Biochemist: How does a small helical protein grip a surface where greasy leucines and isoleucines lie among histidines and charged groups? The target is EIIA 2, from a bacterial phosphoenolpyruvate-dependent sugar phosphotransferase system.

Its sequence is: MLSMMEGVKKMASRKIDGILNERLIDLDLVARNKREAIEGLVDRLYEVGNVTDREDFIKDVFEREKEGVTGIGNHIAIPHGKSDAVKATSIAVGRVKDGIPWESLDREPVRVVILFAVRNADTTNVHLKLLSEVAMALADDDTLKRLLETDDKKEIIHLLSQEMN

The starting minibinder is: NKDEEVKAMREIYKRMIELLVEVDEDDDDDEDIEEAEEILEEFREVLQELEEVDEDDDDLYDKLFWALFKLMIRFLLAMRRIIKRRRERQ

Folding the sequences together gives this model.
Amino acid sequence: MLSMMEGVKKMASRKIDGILNERLIDLDLVARNKREAIEGLVDRLYEVGNVTDREDFIKDVFEREKEGVTGIGNHIAIPHGKSDAVKATSIAVGRVKDGIPWESLDREPVRVVILFAVRNADTTNVHLKLLSEVAMALADDDTLKRLLETDDKKEIIHLLSQEMN
Amino acid sequence: NKDEEVKAMREIYKRMIELLVEVDEDDDDDEDIEEAEEILEEFREVLQELEEVDEDDDDLYDKLFWALFKLMIRFLLAMRRIIKRRRERQ
């Protein structure tokens, strides 16, 4: 585990600052299904200015949802979109208290949605840094537990932005 | 750049192999080890496909790249369960 994480960190040496902030976190997301959850998170991306065309980005995300299962287990889903509608690569995090139906590898409802918004023009370093931060966070049971439980948006940012040694 | 991303995924694959070898102690009945082995084989296959993608086929490249990212997360979760269970036996 640790050896693999060091290899990922070597490839992504810059901080992930500005990719996630409190405005992109909704710990009380009101959603009854996948569509409402994605739309709510895209609304936050749009309000911040990181997505410039809501409908185009939502469409891109749903085209990619057709390509595979994005629920990775432990009540977590990691959908993504990559399009010209994204002005700045970022992530949005939503939590739905009671869970929602979502295709998932463990067939459990999803409670936490981590939506990746990827700009077509972004460099390899942005991709690798984003992947490094999220992989480290999601490979840790304590982090998964805190993502489901915390009421503190700053803790969400800390959990997903933790630096590797 | 795509070449750097592919190199990163190749390096990740090598480290996944190293991690699995470190924890594989001849426990044939461990379901998480079997899952990790299956994920590792799928990762290898998808990585081979990614390496062969036409430079102009951005849609296929993105699809395969994100498949590898999801496989990596699944592998790490399986490995974490294995490591945790072995620490509890000690």
């Amino acid at each position: 585990m640790l050896s693999m994480m060091e290899g990922v960190k070597k490839m992504a040496s810059r901080k992930i600052d500005g990719i996630l902030n409190e405005r992109l976190i909704d710990l009380d997301l009101v959603a009854r299904n996948k569509r409402e959850a994605i739309e709510g998170l895209v609304d936050r991306l749009y309000e911040v200015g990181n997505v410039t065309d809501r409908e185009d980005f939502i469409k891109d995300v749903f085209e990619r949802e057709k390509e595979g299962v994005t629920g990775i287990g432990n009540h977590i889903a990691i959908p993504h979109g990559k399009s010209d509608a994204v002005k700045a690569t970022s992530i949005a995090v939503g939590r739905v208290k009671d869970g929602i139906p979502w295709e998932s590898l463990d067939r459990e409802p999803v409670r936490v949605v981590i939506l990746f918004a990827v700009r077509n023009a972004d460099t390899t370093n942005v991709h690798l840094k984003l992947l490094s931060e999220v992989a480290m966070a999601l490979a840790d049971d304590d982090t998964l537990k805190r993502l489901l439980e915390t009421d503190d948006k700053k803790e969400i940012i800390h959990l997903l932005s933790q630096e590797m040694n | 750049n795509k070449d750097e991303e592919v190199k990163a995924m190749r390096e990740i694959y090598k480290r996944m192999i190293e991690l699995l070898v470190e924890v594989d102690e001849d426990d044939d009945d461990d379901e998480d080890i079997e899952e990790a082995e299956e994920i590792l084989e799928e990762f290898r296959e998808v990585l081979q496909e990614l390496e062969e993608v036409d430079e102009d086929d951005d849609d296929l490249y993105d699809k395969l790249f994100w498949a590898l990212f999801k496989l990596m997360i699944r592998f790490l979760l399986a490995m974490r369960r294995i490591i945790k269970r072995r620490r509890e036996r000690q």

Structural biologist: It has to cover nonpolar surface without stranding polar groups away from water. The binder approaches with its first and third helices. All the structures and binding effects here come from computation, not measurement.

Biochemist: Binder Glu5, in the first helix, rests against target Thr124. How would binding shift with proline in its place?

Structural biologist: It would probably stay about level. Proline touches target Thr124 and Asn125, and may be tolerated because it sits near the helix's start. The parent sequence stands.

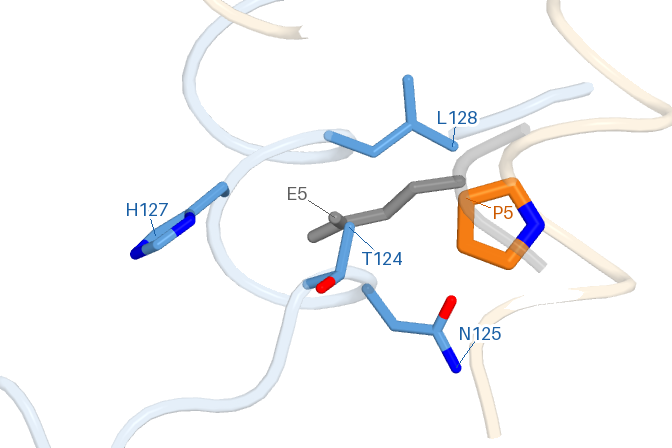
Proline in place of Glu5 near target Thr124 and Asn125, with the old side chain gray, the new one orange and target residues blue. Throughout, dashed lines are the polar contacts of just the one model drawn; the text counts only contacts that most of the models share.

Biochemist: Binder Glu4 has no steady target contact. Is valine in its place better, worse or a tie?

Structural biologist: A predicted tie. Valine reaches target Thr124, but this peripheral contact seems to add little, and it is not kept.

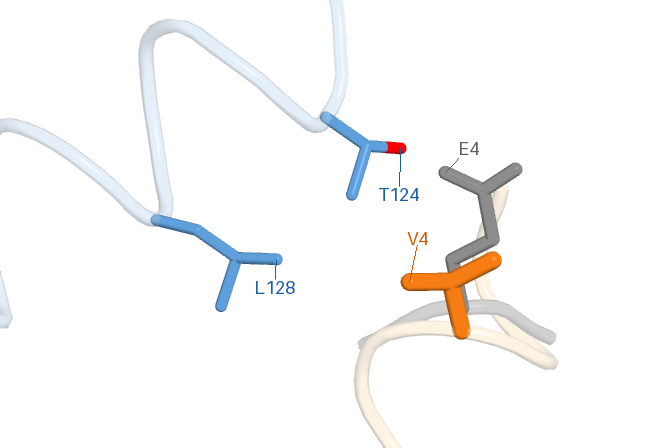
Valine in place of Glu4, with target Thr124 and Leu128.

Biochemist: In the third helix, binder Arg80 hydrogen-bonds to the backbone of target Ala139, touches Asp140 and forms a salt bridge with Asp141. Assume lysine replaces it. Is binding predicted to drop?

Structural biologist: No, it is predicted to hold steady. Lysine keeps the backbone bond and pairs with Asp140 instead, so either positive side chain seems to suit this acidic patch. Arginine stays.

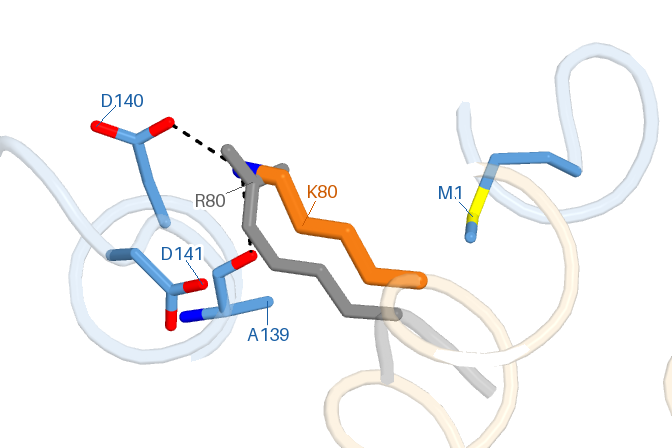
Lysine in place of Arg80, with target Ala139, Asp140 and Asp141.

Biochemist: Binder Lys70, in the same helix, lies against target Ile78. Is phenylalanine there harmful or helpful?

Structural biologist: Helpful, by prediction. The ring contacts target Thr70, Ile72, Ile78 and His80, probably covering this largely nonpolar patch better than a flexible, charged chain can. Phe70 enters the parent sequence.

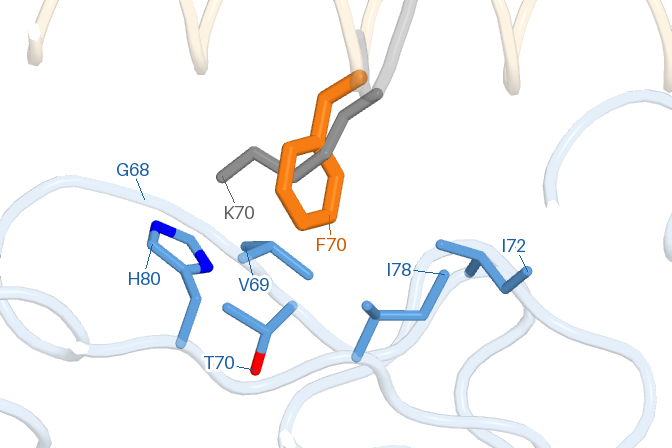
Phenylalanine in place of Lys70, with target Thr70, Ile72, Ile78 and His80.

Biochemist: Binder Lys2 makes no lasting target contact. True or false: phenylalanine in its place binds less tightly than the parent sequence.

Structural biologist: False; predicted binding is roughly equal. The ring only grazes target Thr124 and apparently finds little to cover. Lysine remains.

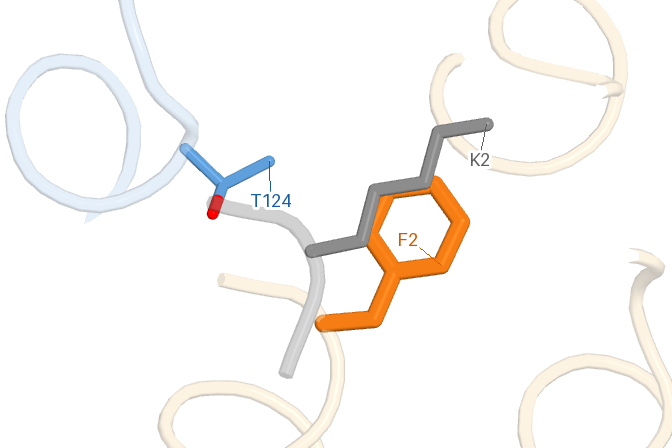
Phenylalanine in place of Lys2, with target Thr124.

Biochemist: Binder Ala8, in the first helix, touches target Leu128. What would phenylalanine there do to binding?

Structural biologist: It would probably strengthen it. The ring spans target Met11 and Leu128, plausibly filling nonpolar space that a methyl group leaves empty. Binder Glu5 also comes against target His127. Phe8 is carried forward.

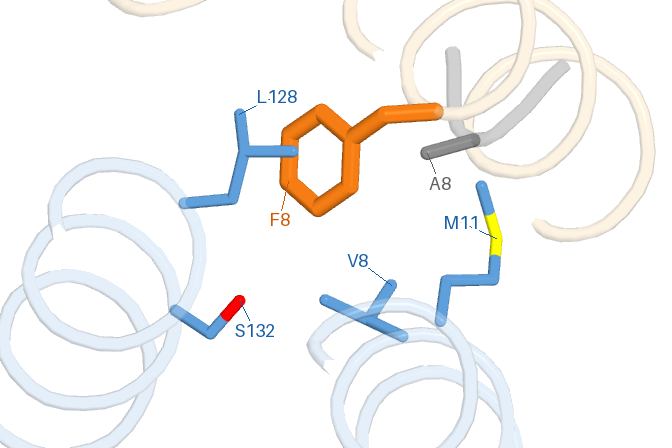
Phenylalanine in place of Ala8, with target Val8, Met11, Leu128 and Ser132.

Biochemist: Binder Phe70 covers target Thr70, Ile72, Ile78 and His80. How would you rate glutamine in its place?

Structural biologist: Worse, in the prediction. Glutamine still meets both isoleucines but loses Thr70 and His80. Like lysine, it is flexible and polar at the tip, which suggests the patch prefers a broad nonpolar face. Phe70 stays.

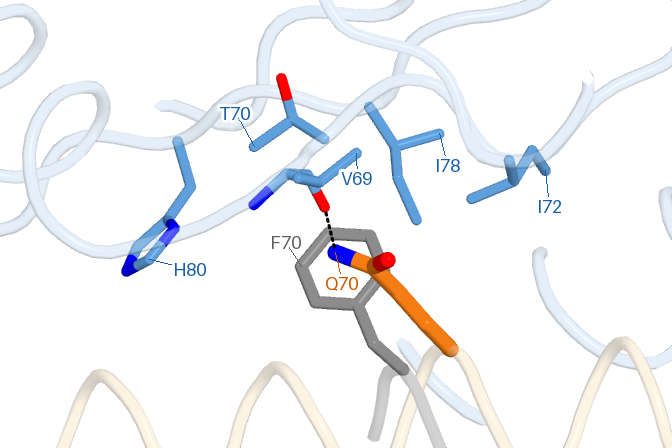
Glutamine in place of Phe70, with target Thr70, Ile72, Ile78 and His80.

Biochemist: Next door, binder Phe69 sits against target Leu131. Suppose leucine replaces it. Does predicted binding fall?

Structural biologist: Yes, steeply, so the step is discarded. Leucine still touches Leu131, while binder Glu5 loses its hydrogen bond to target His127. A smaller side chain may seat the binder differently.

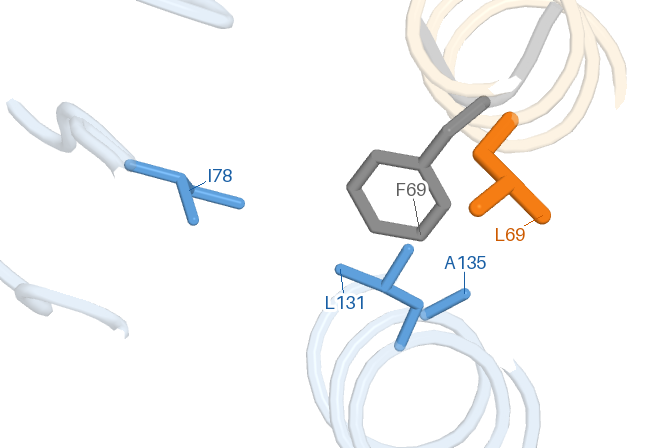
Leucine in place of Phe69, with target Ile78, Leu131 and Ala135.

Biochemist: Does methionine in place of Phe69, against that same target Leu131, help or harm?

Structural biologist: It is predicted to do great harm, and is not adopted. Methionine also reaches Leu131, and the same Glu5 bond disappears. Hydrophobicity alone seems insufficient; the ring's shape may matter.

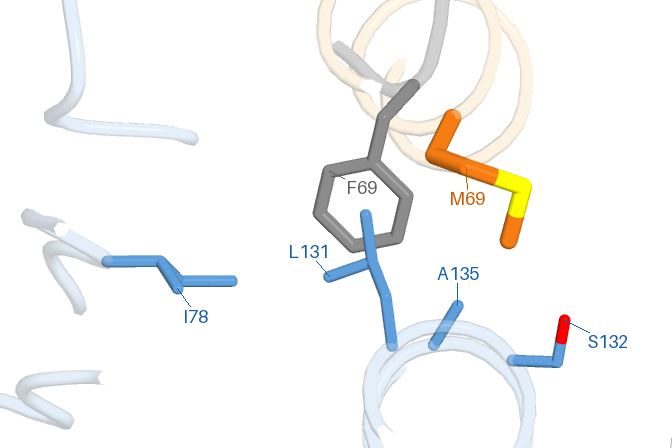
Methionine in place of Phe69, with target Ile78, Leu131, Ser132 and Ala135.

Biochemist: Binder Arg80 now touches target Ala139 and pairs with Asp141. True or false: isoleucine there loosens binding.

Structural biologist: True, it is predicted to bind far less tightly. Isoleucine keeps the Ala139 contact but cannot form a salt bridge. Since lysine was tolerated, a long, positively charged side chain is probably what counts. Arg80 remains.

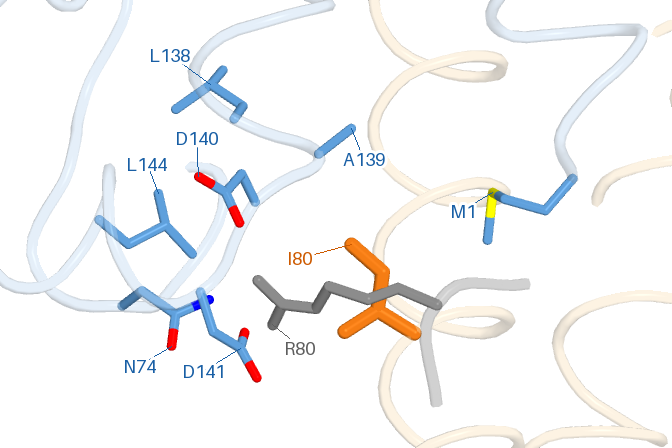
Isoleucine in place of Arg80, with target Ala139, Asp140 and Asp141.

Biochemist: How would binding change with isoleucine in place of binder Phe69, the residue against target Leu131?

Structural biologist: It would likely weaken a great deal. Isoleucine only brushes target Leu131 and Ala135, and the binder shifts position. None of these aliphatic replacements seems to reproduce the fit of the flat ring, so Phe69 stays.

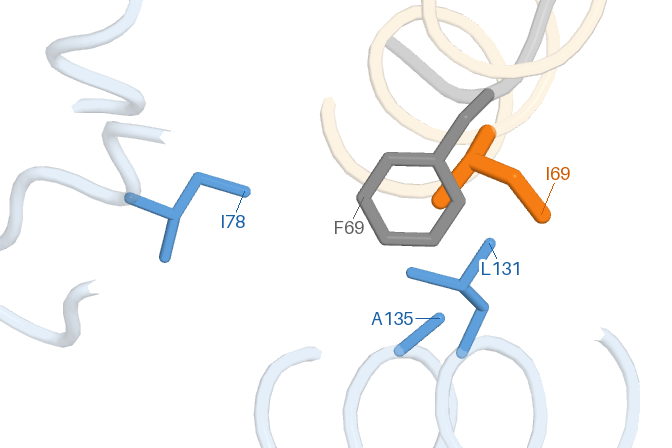
Isoleucine in place of Phe69, with target Ile78, Leu131 and Ala135.

Biochemist: Farther along that helix, binder Leu76 contacts target Met4, Met5 and Ala139. Alanine in its place: better, worse or level?

Structural biologist: Predicted to be worse. Alanine gives up those neighbors and touches target Met1 instead, probably leaving nonpolar space underfilled. Leucine is retained.

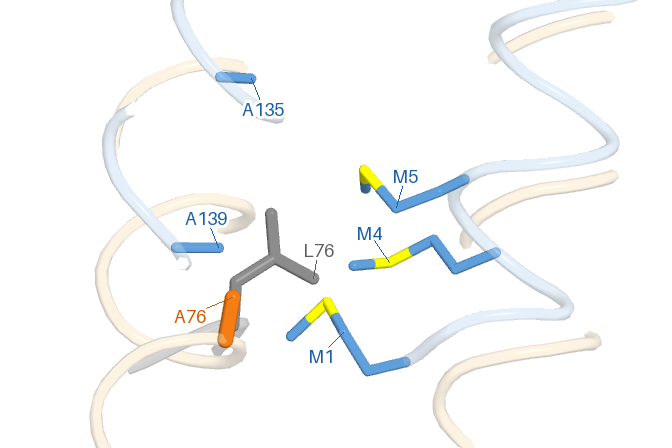
Alanine in place of Leu76, with target Met1, Met4, Met5 and Ala139.

Biochemist: Binder Phe8 lies across target Met11 and Leu128. If lysine replaces it, is binding expected to drop?

Structural biologist: Yes, a large drop is expected. Lysine keeps Leu128 but loses Met11, and brings a charge into greasy surroundings. Alongside the alanine comparison, that suggests this spot rewards nonpolar bulk. Phe8 stays.

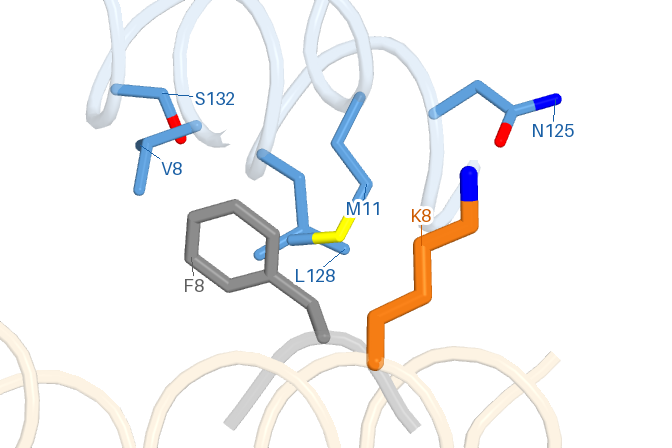
Lysine in place of Phe8, with target Val8, Met11 and Leu128.

Biochemist: Binder Ile73, within the third helix, touches target Ile72 and Ala135. Is proline there harmful or helpful?

Structural biologist: Very harmful, according to the prediction. Proline makes no steady target contact. Lacking a backbone amide hydrogen, it may also distort the helix that carries most of the interface, and this step cannot separate those effects. Ile73 stays.

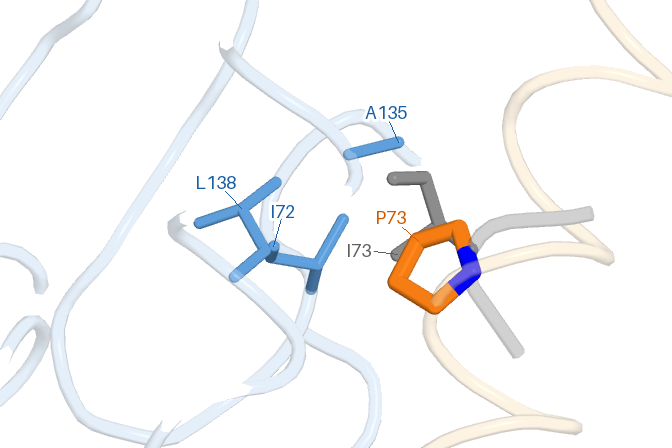
Proline in place of Ile73, with target Ile72, Ala135 and Leu138.

Biochemist: A turn later, binder Leu77 skims target Ile72, Asn74 and Leu138. True or false: aspartate in its place binds less tightly than the parent sequence.

Structural biologist: False; it is predicted to bind more tightly. Aspartate hydrogen-bonds to target Asn74, and binder Arg80 gains contact with target Leu144. A defined polar partnership is apparently worth more here than a loose greasy contact. Asp77 joins the parent sequence.

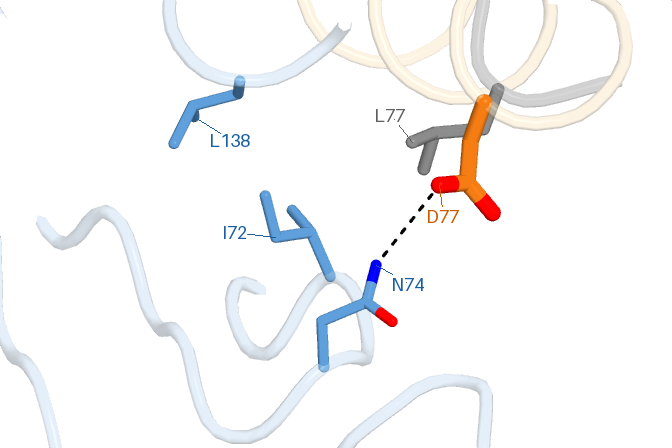
Aspartate in place of Leu77, with target Ile72, Asn74 and Leu138.

Biochemist: Binder Lys63, early in the third helix, lies against target Glu67. How would binding respond to arginine there?

Structural biologist: It would likely weaken. Arginine still touches Glu67, but binder Asp62 loses its salt bridge to target Arg64, and binder Glu5 leaves target His127. The bulkier tip may disturb its neighbors despite carrying the same charge. Lysine is kept.

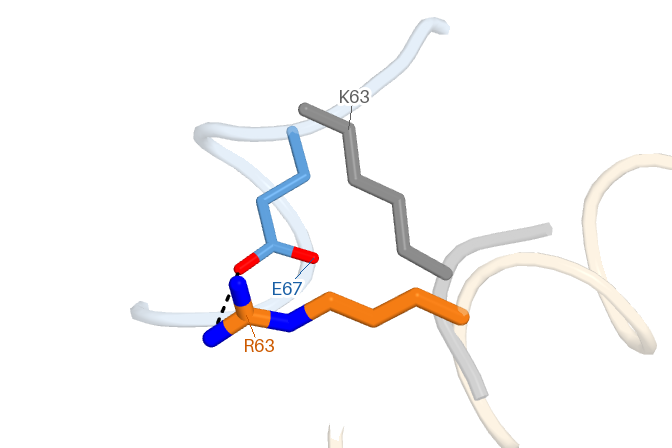
Arginine in place of Lys63, with target Glu67.

Biochemist: Binder Glu42, in the second helix, has no steady target contact. Is alanine there better, worse or a tie?

Structural biologist: Worse, as modelled, so glutamate remains. Alanine makes no steady contact either. Binder Phe69 loses touch with target Ile78, but the contacts do not explain how the effect arises.

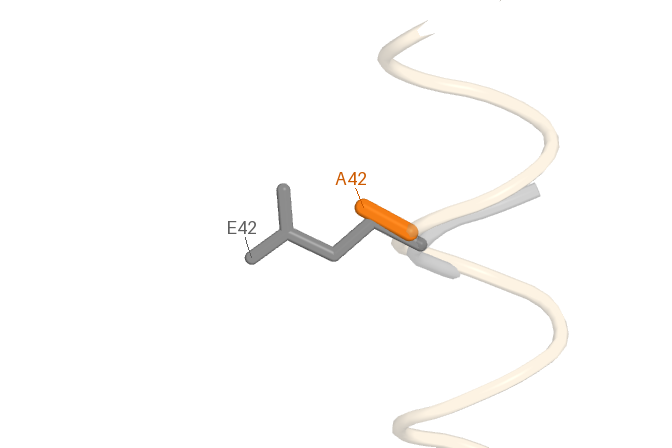
Alanine in place of Glu42, with no target residue close enough to draw.

Biochemist: Its neighbor, binder Phe43, also lacks steady target contact. Assume tyrosine takes its place. Is binding predicted to fall?

Structural biologist: Yes, it is predicted to fall, and the substitution is dropped. Tyrosine stays clear of the target too, so the contacts offer no explanation. Its hydroxyl might unsettle the binder's own packing, but that is conjecture.

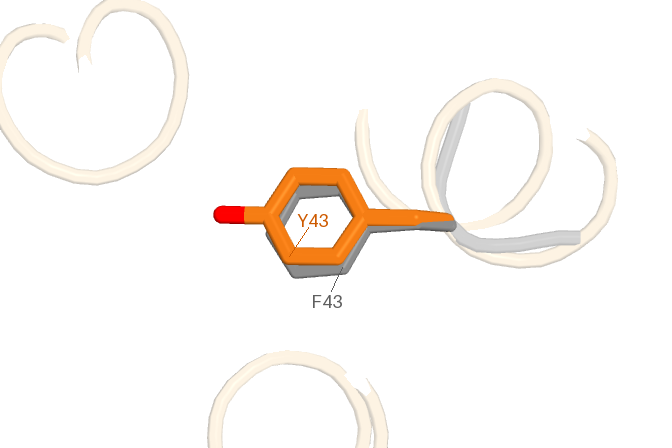
Tyrosine in place of Phe43, with no target residue close enough to draw.

Biochemist: Which design comes out best overall?

Structural biologist: The one with phenylalanine in place of Ala8, phenylalanine in place of Lys70 and aspartate in place of Leu77. It is predicted to bind far better than the start, with a confidently modelled interface.

Its sequence is: NKDEEVKFMREIYKRMIELLVEVDEDDDDDEDIEEAEEILEEFREVLQELEEVDEDDDDLYDKLFWALFFLMIRFLDAMRRIIKRRRERQ

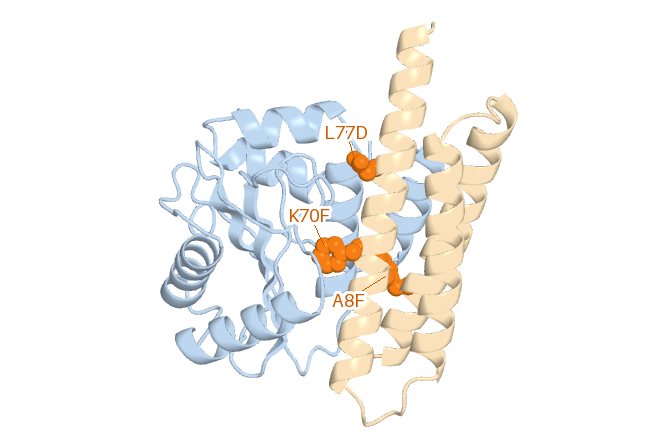
The whole final complex, with the target pale blue, the binder pale orange and side chains that differ from the start as orange spheres.

Biochemist: What does this target want from a binder?

Structural biologist: The predictions favor an aromatic center: binder Phe8 against target Leu128, Phe69 against Ile78 and Leu131, and Phe70 across Thr70, Ile72, Ile78 and His80. Binder Ile73 and Leu76 extend the nonpolar surface toward target Ala135 and Ala139. Binder Phe65 and Trp66 also contact target Leu131, though no step tests them.

Around that center, they favor matched polar groups: aspartate at binder position 77 for target Asn74, a positive side chain at 80 for Asp140 or Asp141, and lysine over arginine at 63. Nonpolar substitutions near the binder's amino terminus bring no predicted gain.

They argue against polar replacements for Phe8 or Phe70, aliphatic ones for Phe69, shrinking Leu76, removing the charge at 80 and putting proline inside the third helix. Even the second helix calls for care, since substitutions away from the target can weaken predicted binding.